Let's start with a nanobody and the way it sits on its target, a YlxR family protein from Chloroflexota.

Target sequence: MRGNHVPLRTCVACHTKGAQRDFVRITRRANSEFAAGTSREVGGRGAYLCRQMECFETAIERGSLERSLKGSGTKDSQADLLAWASTEFTSPSGV

Starting nanobody: QVQLVESGGGLVQAGGSLRLSCGASGTTSGIVIMGWYRQASGKQRELVASILKSGFTLYADSVKGRFTISRDNAKNTVYLQMNSLKPEDTAVYYCKAHQRQLNGVKAYWGQGTQVTVSS

Computed backbone of the complex, before any changes:
């Protein structure tokens, strides 16, 4: 019935639109931590970022996650998120 | 695997400046972020500043405009220039490095260096 509809999302940093699965979903945990998760996580507000470092850096620099998730995230969790992203978006030759 | 050694702490009057250094040694390939945290007596450790290999920086709101983090990638060394110091900046300052691993990221900590700002 609805199996062929692909949810669309917008990157909070660069505003590119695309299929939800092409983005990283960021949530704000109860302890005020930003964390990357899958799109299949339990309900709640999500912010979406392109799978590239520039969008993560821009979002953190401009406060885009705080605005989209309607709450602050600790700076430690932002640093951890950047560290995680740095390992995820390395090219196949980026050893 | 990774050893971090801080230096540059000390006693300084309010309004003064200090520069902290942290060198990484050992198996340093894959270090993606280096940064500084601080812990004041009786408080939780908090991030002060971090810098990515790309040069992107992240600062705590309380130090933005006064502190500058920088990095020498060839030496795997990070620096924290602390200007306009205040008594509330008094803390032990710890260096932290994030290293890419096969299954995620591993964090390493230095032993810390004391910074004391007198009024």
């Amino acid at each position: 019935m609805r199996g062929n509809h692909v949810p669309l999302r917008t990157c909070v940093a660069c505003h590119t639109k695309g299929a939800q699965r092409d983005f990283v979903r960021i949530t704000r945990r109860a302890n005020s931590e930003f964390a990357a998760g899958t799109s299949r996580e339990v309900g709640g507000r999500g912010a979406y970022l392109c799978r590239q470092m520039e969008c993560f850096e821009t979002a953190i620099e401009r406060g885009s996650l705080e605005r989209s998730l309607k709450g602050s995230g600790t700076k430690d969790s932002q640093a951890d998120l950047l560290a995680w992203a740095s390992t995820e978006f390395t090219s196949p030759s980026g050893v | 695997q990774v050893q971090l050694v801080e230096s540059g702490g000390g006693l300084v009057q309010a309004g003064g400046s200090l520069r902290l250094s942290c060198g990484a040694s050992g198996t340093t390939s894959g270090i993606v972020i280096m940064g500084w945290y601080r812990q004041a007596s009786g408080k939780q450790r908090e991030l002060v500043a971090s810098i990515l290999k790309s040069g992107f920086t992240l600062y705590a709101d309380s130090v933005k405009g006064r502190f500058t983090i920088s990095r020498d990638n060839a030496k795997n060394t990070v620096y924290l220039q602390m200007n306009s110091l205040k008594p509330e900046d008094t803390a032990v300052y710890y260096c932290k490095a994030h290293q890419r691993q096969l299954n995620g990221v591993k964090a390493y900590w230095g032993q810390g260096t004391q910074v004391t700002v007198s009024s």

Residues are numbered sequentially along each chain, without an antibody numbering scheme. All the structures and binding effects here come from computation, not measurement.

The nanobody lies across two target helices. Its CDR2 residues L52, S54 and F56 gather around the target's E57, while I33, in CDR1, rests on L82 and A83. Binder D61 forms a salt bridge with K75, and K96 with D76 and D80. In CDR3, H98 hydrogen-bonds to D80, and R100 and V105 lean on T87.

## Step 1: R100L

My guess is that R100L weakens binding greatly. The CDR3 arginine lies against the target's T87; with leucine, the nanobody has no reliable predicted pose. That contact alone hardly explains such a loss, though leucine gives up both charge and reach.

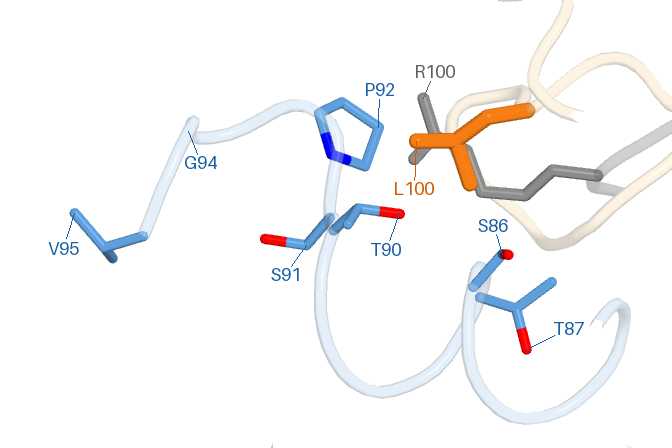
R100L near target T87, T90 and P92, with the old side chain gray, the new one orange and the target blue. Only one of the repeated predictions is pictured each time, with dashes for its possible hydrogen bonds; a bond that most other predictions lack is treated as absent in the text.

## Step 2: L52I/L58P/Y59H

With L52I/L58P/Y59H, predicted binding deteriorates sharply. In CDR2, L52 covers the target's E57 and L82, L58 covers Q78 and A79, and Y59 grazes K75. No dependable pose remains. Proline may distort the backbone, but we cannot separate these mutations.

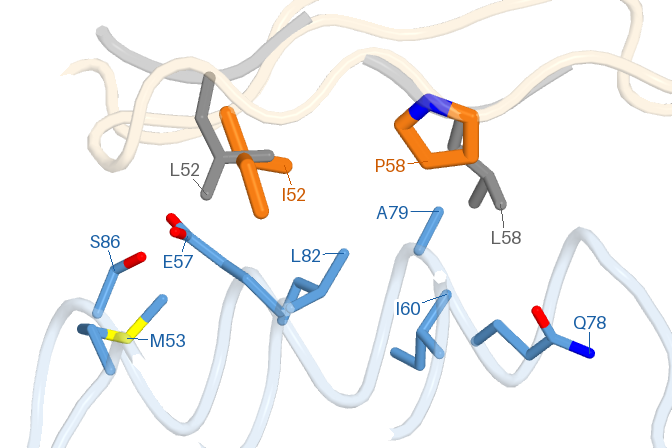
L58P and L52I, overlaid on the earlier pose, near target E57, Q78, A79 and L82.

## Step 3: S29F/K53I/V105P

Carrying S29F/K53I/V105P, the binder is predicted to bind better, and becomes the current lead. Position 29, in CDR1, goes from no steady contact to touching the target's V95. In CDR3, proline keeps valine's contacts with A83 and T87 and adds W84. Position 53 stays clear of the target. Extra nonpolar contact plausibly helps, though no single mutation can claim the credit.

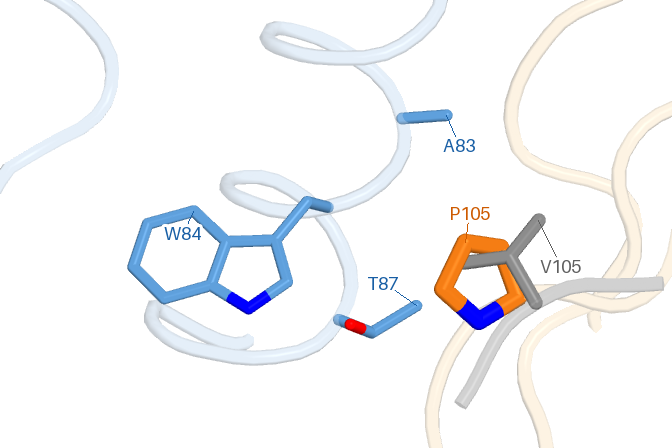
V105P beside target A83, W84 and T87.

## Step 4: I33L/L58Y/L102G

Should I33L/L58Y/L102G be adopted, we expect the target to be held about equally tightly. Binder position 33 trades L82 for A79. Y58 leaves A79, reaches I60, K75 and L82, and hydrogen-bonds to Q78, while position 102 makes no steady contact either way. R100 gains contacts, but S54 loses its bond to the target's E57. Gains and losses may cancel, and the lead stays.

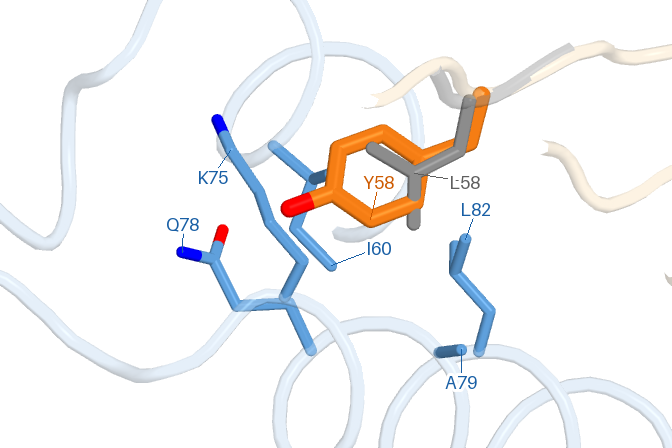
L58Y among target I60, K75, Q78, A79 and L82.

## Step 5: P105H

On this prediction, P105H would make binding much weaker. Proline nestles against the target's A83, W84 and T87, whereas histidine keeps only T87. A larger, polar ring probably fits this nonpolar patch poorly.

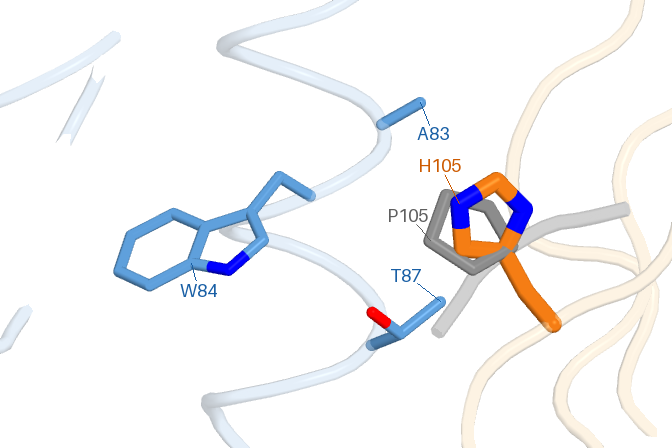
P105H beside target A83, W84 and T87.

## Step 6: F56T

Adding F56T to the binder should make binding weaker. The CDR2 phenylalanine spans the target's E57, I60, E61 and L82. Threonine touches only E57, and its new hydrogen bond there apparently cannot replace that broad cover.

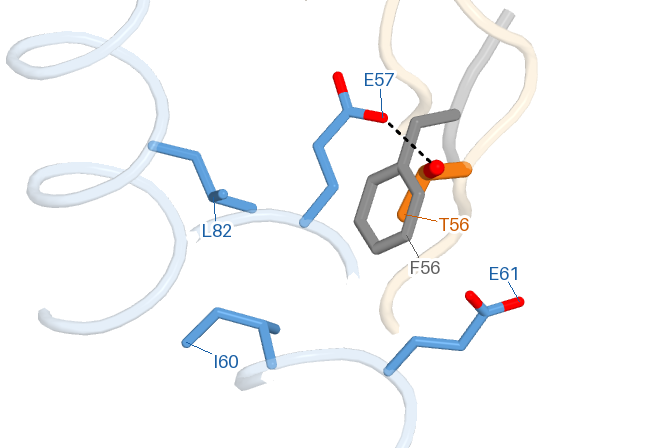
F56T near target E57, I60, E61 and L82.

## Step 7: S54L/F56M/R100N

I expect S54L/F56M/R100N to weaken binding severely. The mutations remove the hydroxyl that bonds to the target's E57, the aromatic ring beside it, and the arginine that in the current lead bonds to T90. The model finds no trustworthy pose, and any of these losses could contribute.

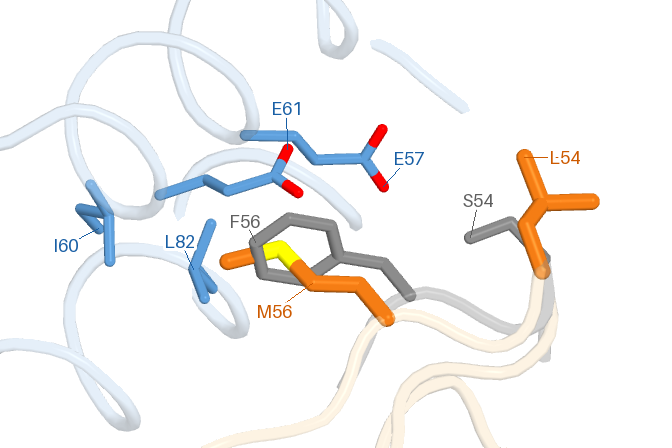
F56M and S54L near target E57, I60, E61 and L82.

## Step 8: S50Y/Y59W/H98W

For S50Y/Y59W/H98W, computed binding falls below the current lead's. Y50 presses more fully on the target's A79 than serine does, and position 59 still only skims K75. W98 keeps A83 but loses histidine's hydrogen bond to D80, and binder D61 loses its salt bridge. The added bulk seems a poor exchange for those polar contacts.

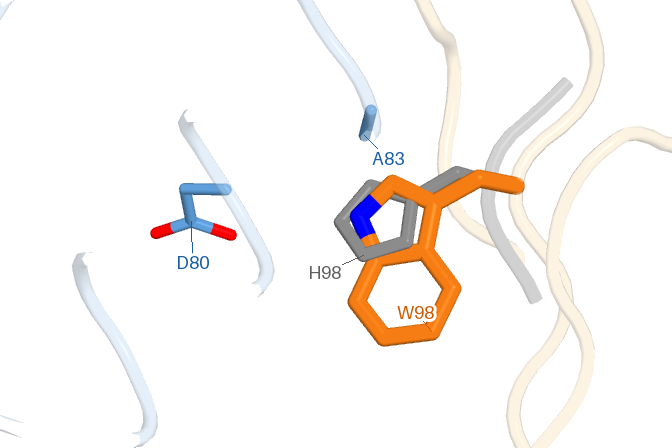
H98W beside target D80 and A83.

## Step 9: F29Y

With F29Y, the nanobody is predicted to bind better, so we carry it forward. The CDR1 ring shifts from the target's V95 to S93, while binder R100 gains contact with P92 and a hydrogen bond to the S86 backbone. Tyrosine's hydroxyl may suit this more polar spot, or the benefit may come indirectly through the arginine.

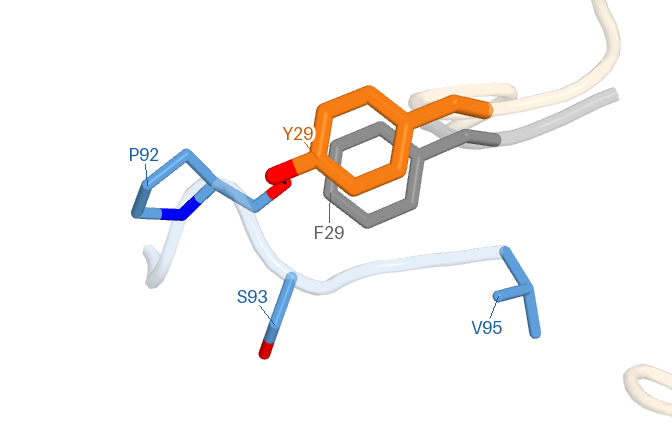
F29Y near target P92, S93 and V95.

## Step 10: R100Q

If we adopt R100Q, the modelled hold on the target becomes far weaker. Arginine now bonds to the backbone of the target's S86, T87, T90 and S91, and lies against T87 and P92. Glutamine retains only the S86 bond and the T87 contact. Arginine's long, positive side chain likely suits the carbonyls where this helix ends.

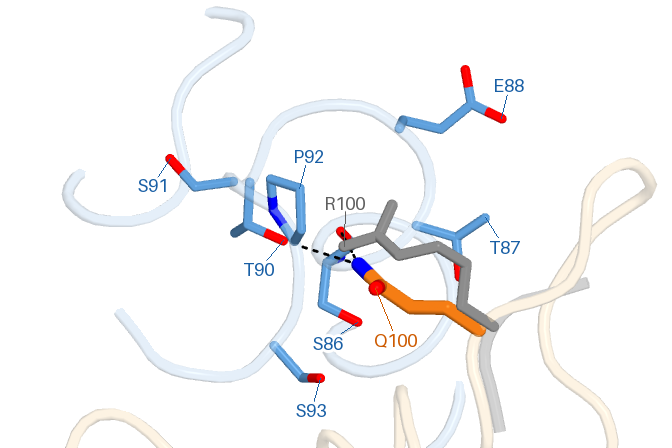
R100Q near target S86, T87, T90, S91 and P92.

## Step 11: G104I

By this calculation, G104I would make binding much weaker. Both residues merely brush the target's T87, but elsewhere in CDR3, H98 loses its bond to D80, and R100 loses bonds to S86 and T90. Glycine may permit a loop shape that positions those neighbors.

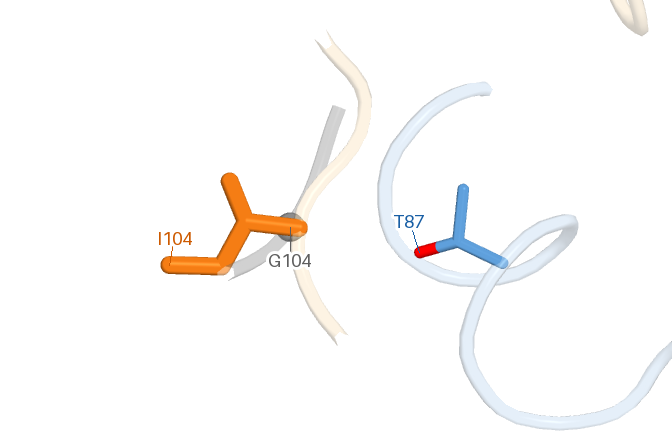
G104I beside target T87.

## Step 12: I33M

Introducing I33M should tighten binding, and it joins the current lead. By now this CDR1 isoleucine contacts only the target's A83, while methionine reaches A79 and L82 as well. Its flexible, unbranched chain may settle more easily against the helix.

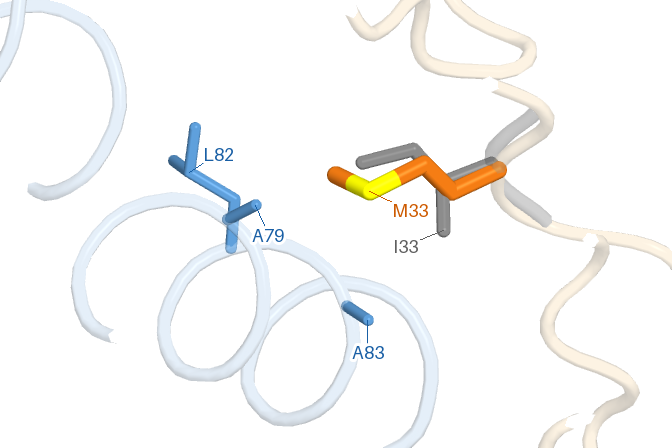
I33M against target A79, L82 and A83.

## Step 13: M33A

My prediction is that M33A leaves binding about unchanged. Alanine gives up the target's A79 and L82 and scarcely reaches A83, while framework L47 picks up A79. So methionine's extra contacts cannot by themselves explain its advantage over isoleucine. We keep M33.

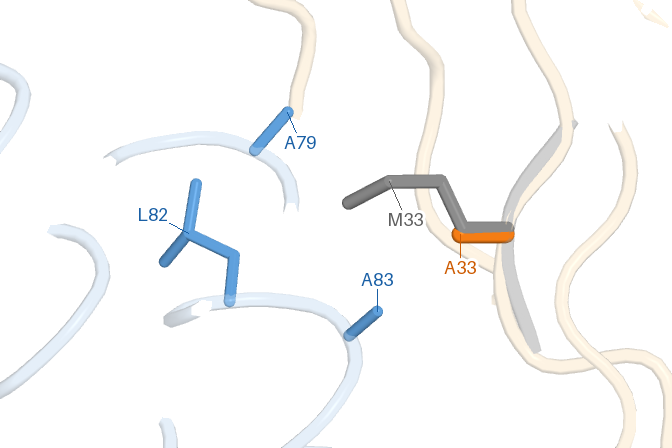
M33A near target A79, L82 and A83.

## Step 14: I53G

After I53G, predicted binding holds roughly steady. This CDR2 isoleucine only grazes the target's S86, and glycine makes no lasting contact, so there seems little to lose. The lead retains I53.

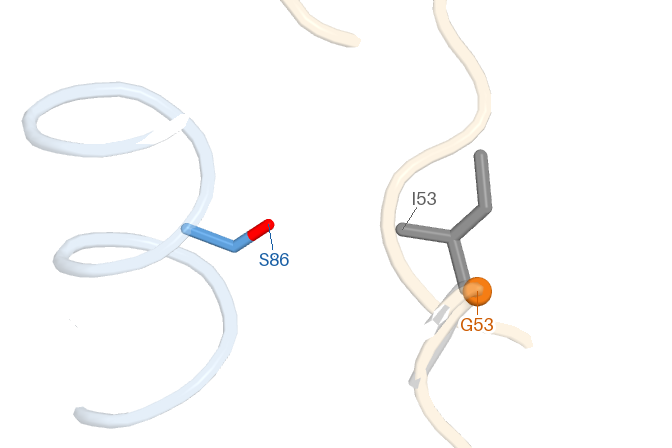
I53G near target S86.

## Step 15: I53L/G104M/P105I

Bearing I53L/G104M/P105I, the binder is expected to bind worse than the current lead. Positions 53 and 104 lose their faint contacts, and I105 keeps the target's A83 but swaps W84 for T87. Binder R100 again loses bonds to S86 and T90, as with G104I. That suggests a disturbed CDR3, without singling out one mutation.

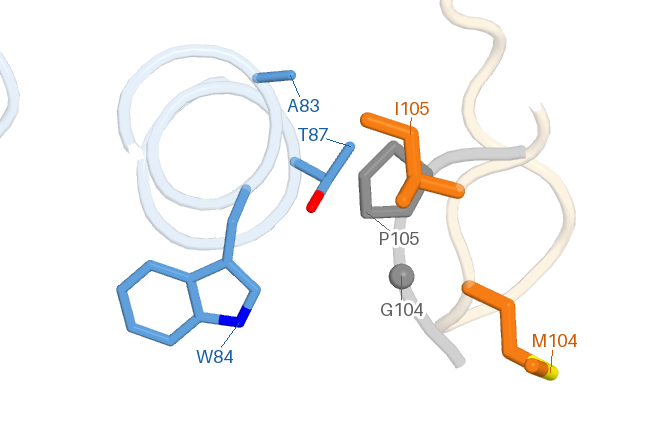
P105I and G104M near target A83, W84 and T87.

## Step 16: S54N/L58I/Y59R

Were we to adopt S54N/L58I/Y59R, the predicted grip would be much the same. N54 preserves serine's hydrogen bond to the target's E57, I58 adds I60 and L82, and position 59 remains at the fringe of K75. Meanwhile binder L52 leaves E57, F56 leaves I60, and D61 loses its salt bridge. Contacts appear to be reshuffled without net gain, so the lead stands.

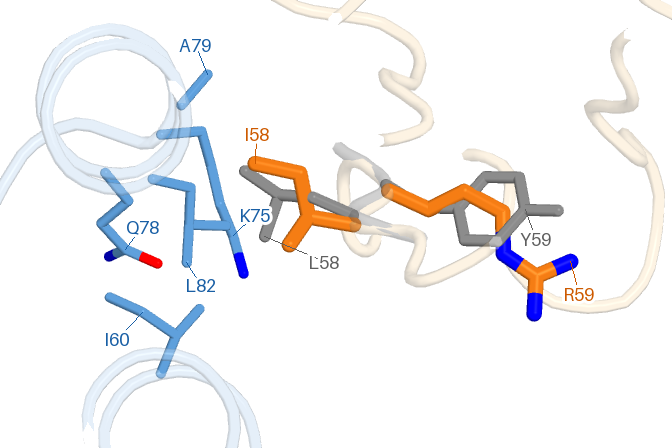
L58I and Y59R near target I60, K75, Q78, A79 and L82.

## Step 17: V32S

According to the model, V32S would make binding weaker. In CDR1, valine's packing against the target's S86 becomes a hydrogen bond, while binder R100 loses its backbone bonds to S86 and T90. The valine may help hold the arrangement that the arginine needs.

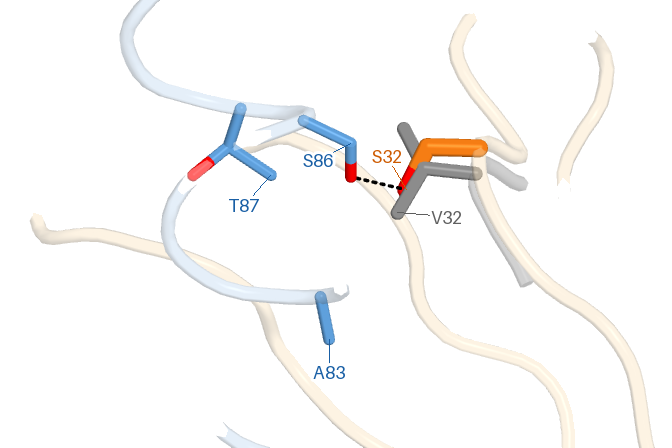
V32S near target A83, S86 and T87.

## What the target asks for

The best design is the lead from step 12, carrying S29Y/I33M/K53I/V105P. It is predicted to bind far better than the start, with a confidently modelled interface in which Y29 rests on the target's P92.

Final nanobody: QVQLVESGGGLVQAGGSLRLSCGASGTTYGIVMMGWYRQASGKQRELVASILISGFTLYADSVKGRFTISRDNAKNTVYLQMNSLKPEDTAVYYCKAHQRQLNGPKAYWGQGTQVTVSS

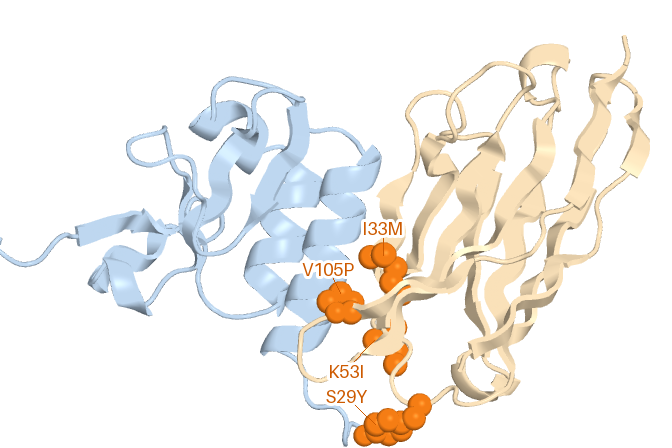
The whole final complex, with the target pale blue, the binder pale orange and the side chains that differ from the start as orange spheres.

Above all, the predictions favor arginine at binder position 100, bonding to the target's backbone around S86 to T90. They favor glycine at 104, a compact proline at 105 against A83 and W84, valine at 32 against S86, and tyrosine at 29 beside the target's terminal loop.

Across the helices, they favor aromatic F56 over I60 and L82, with L52 alongside. The preferred design also keeps polar partners for the target's acids: S54 for E57, Y37 for D76, and K96 and H98 for D80. Binder position 53 looks tolerant, and position 33 does as well with alanine as with methionine.

They argue against shortening R100, adding bulk at 104 or 105, and exchanging the nonpolar cover of V32 or F56 for a small hydrogen-bonding side chain.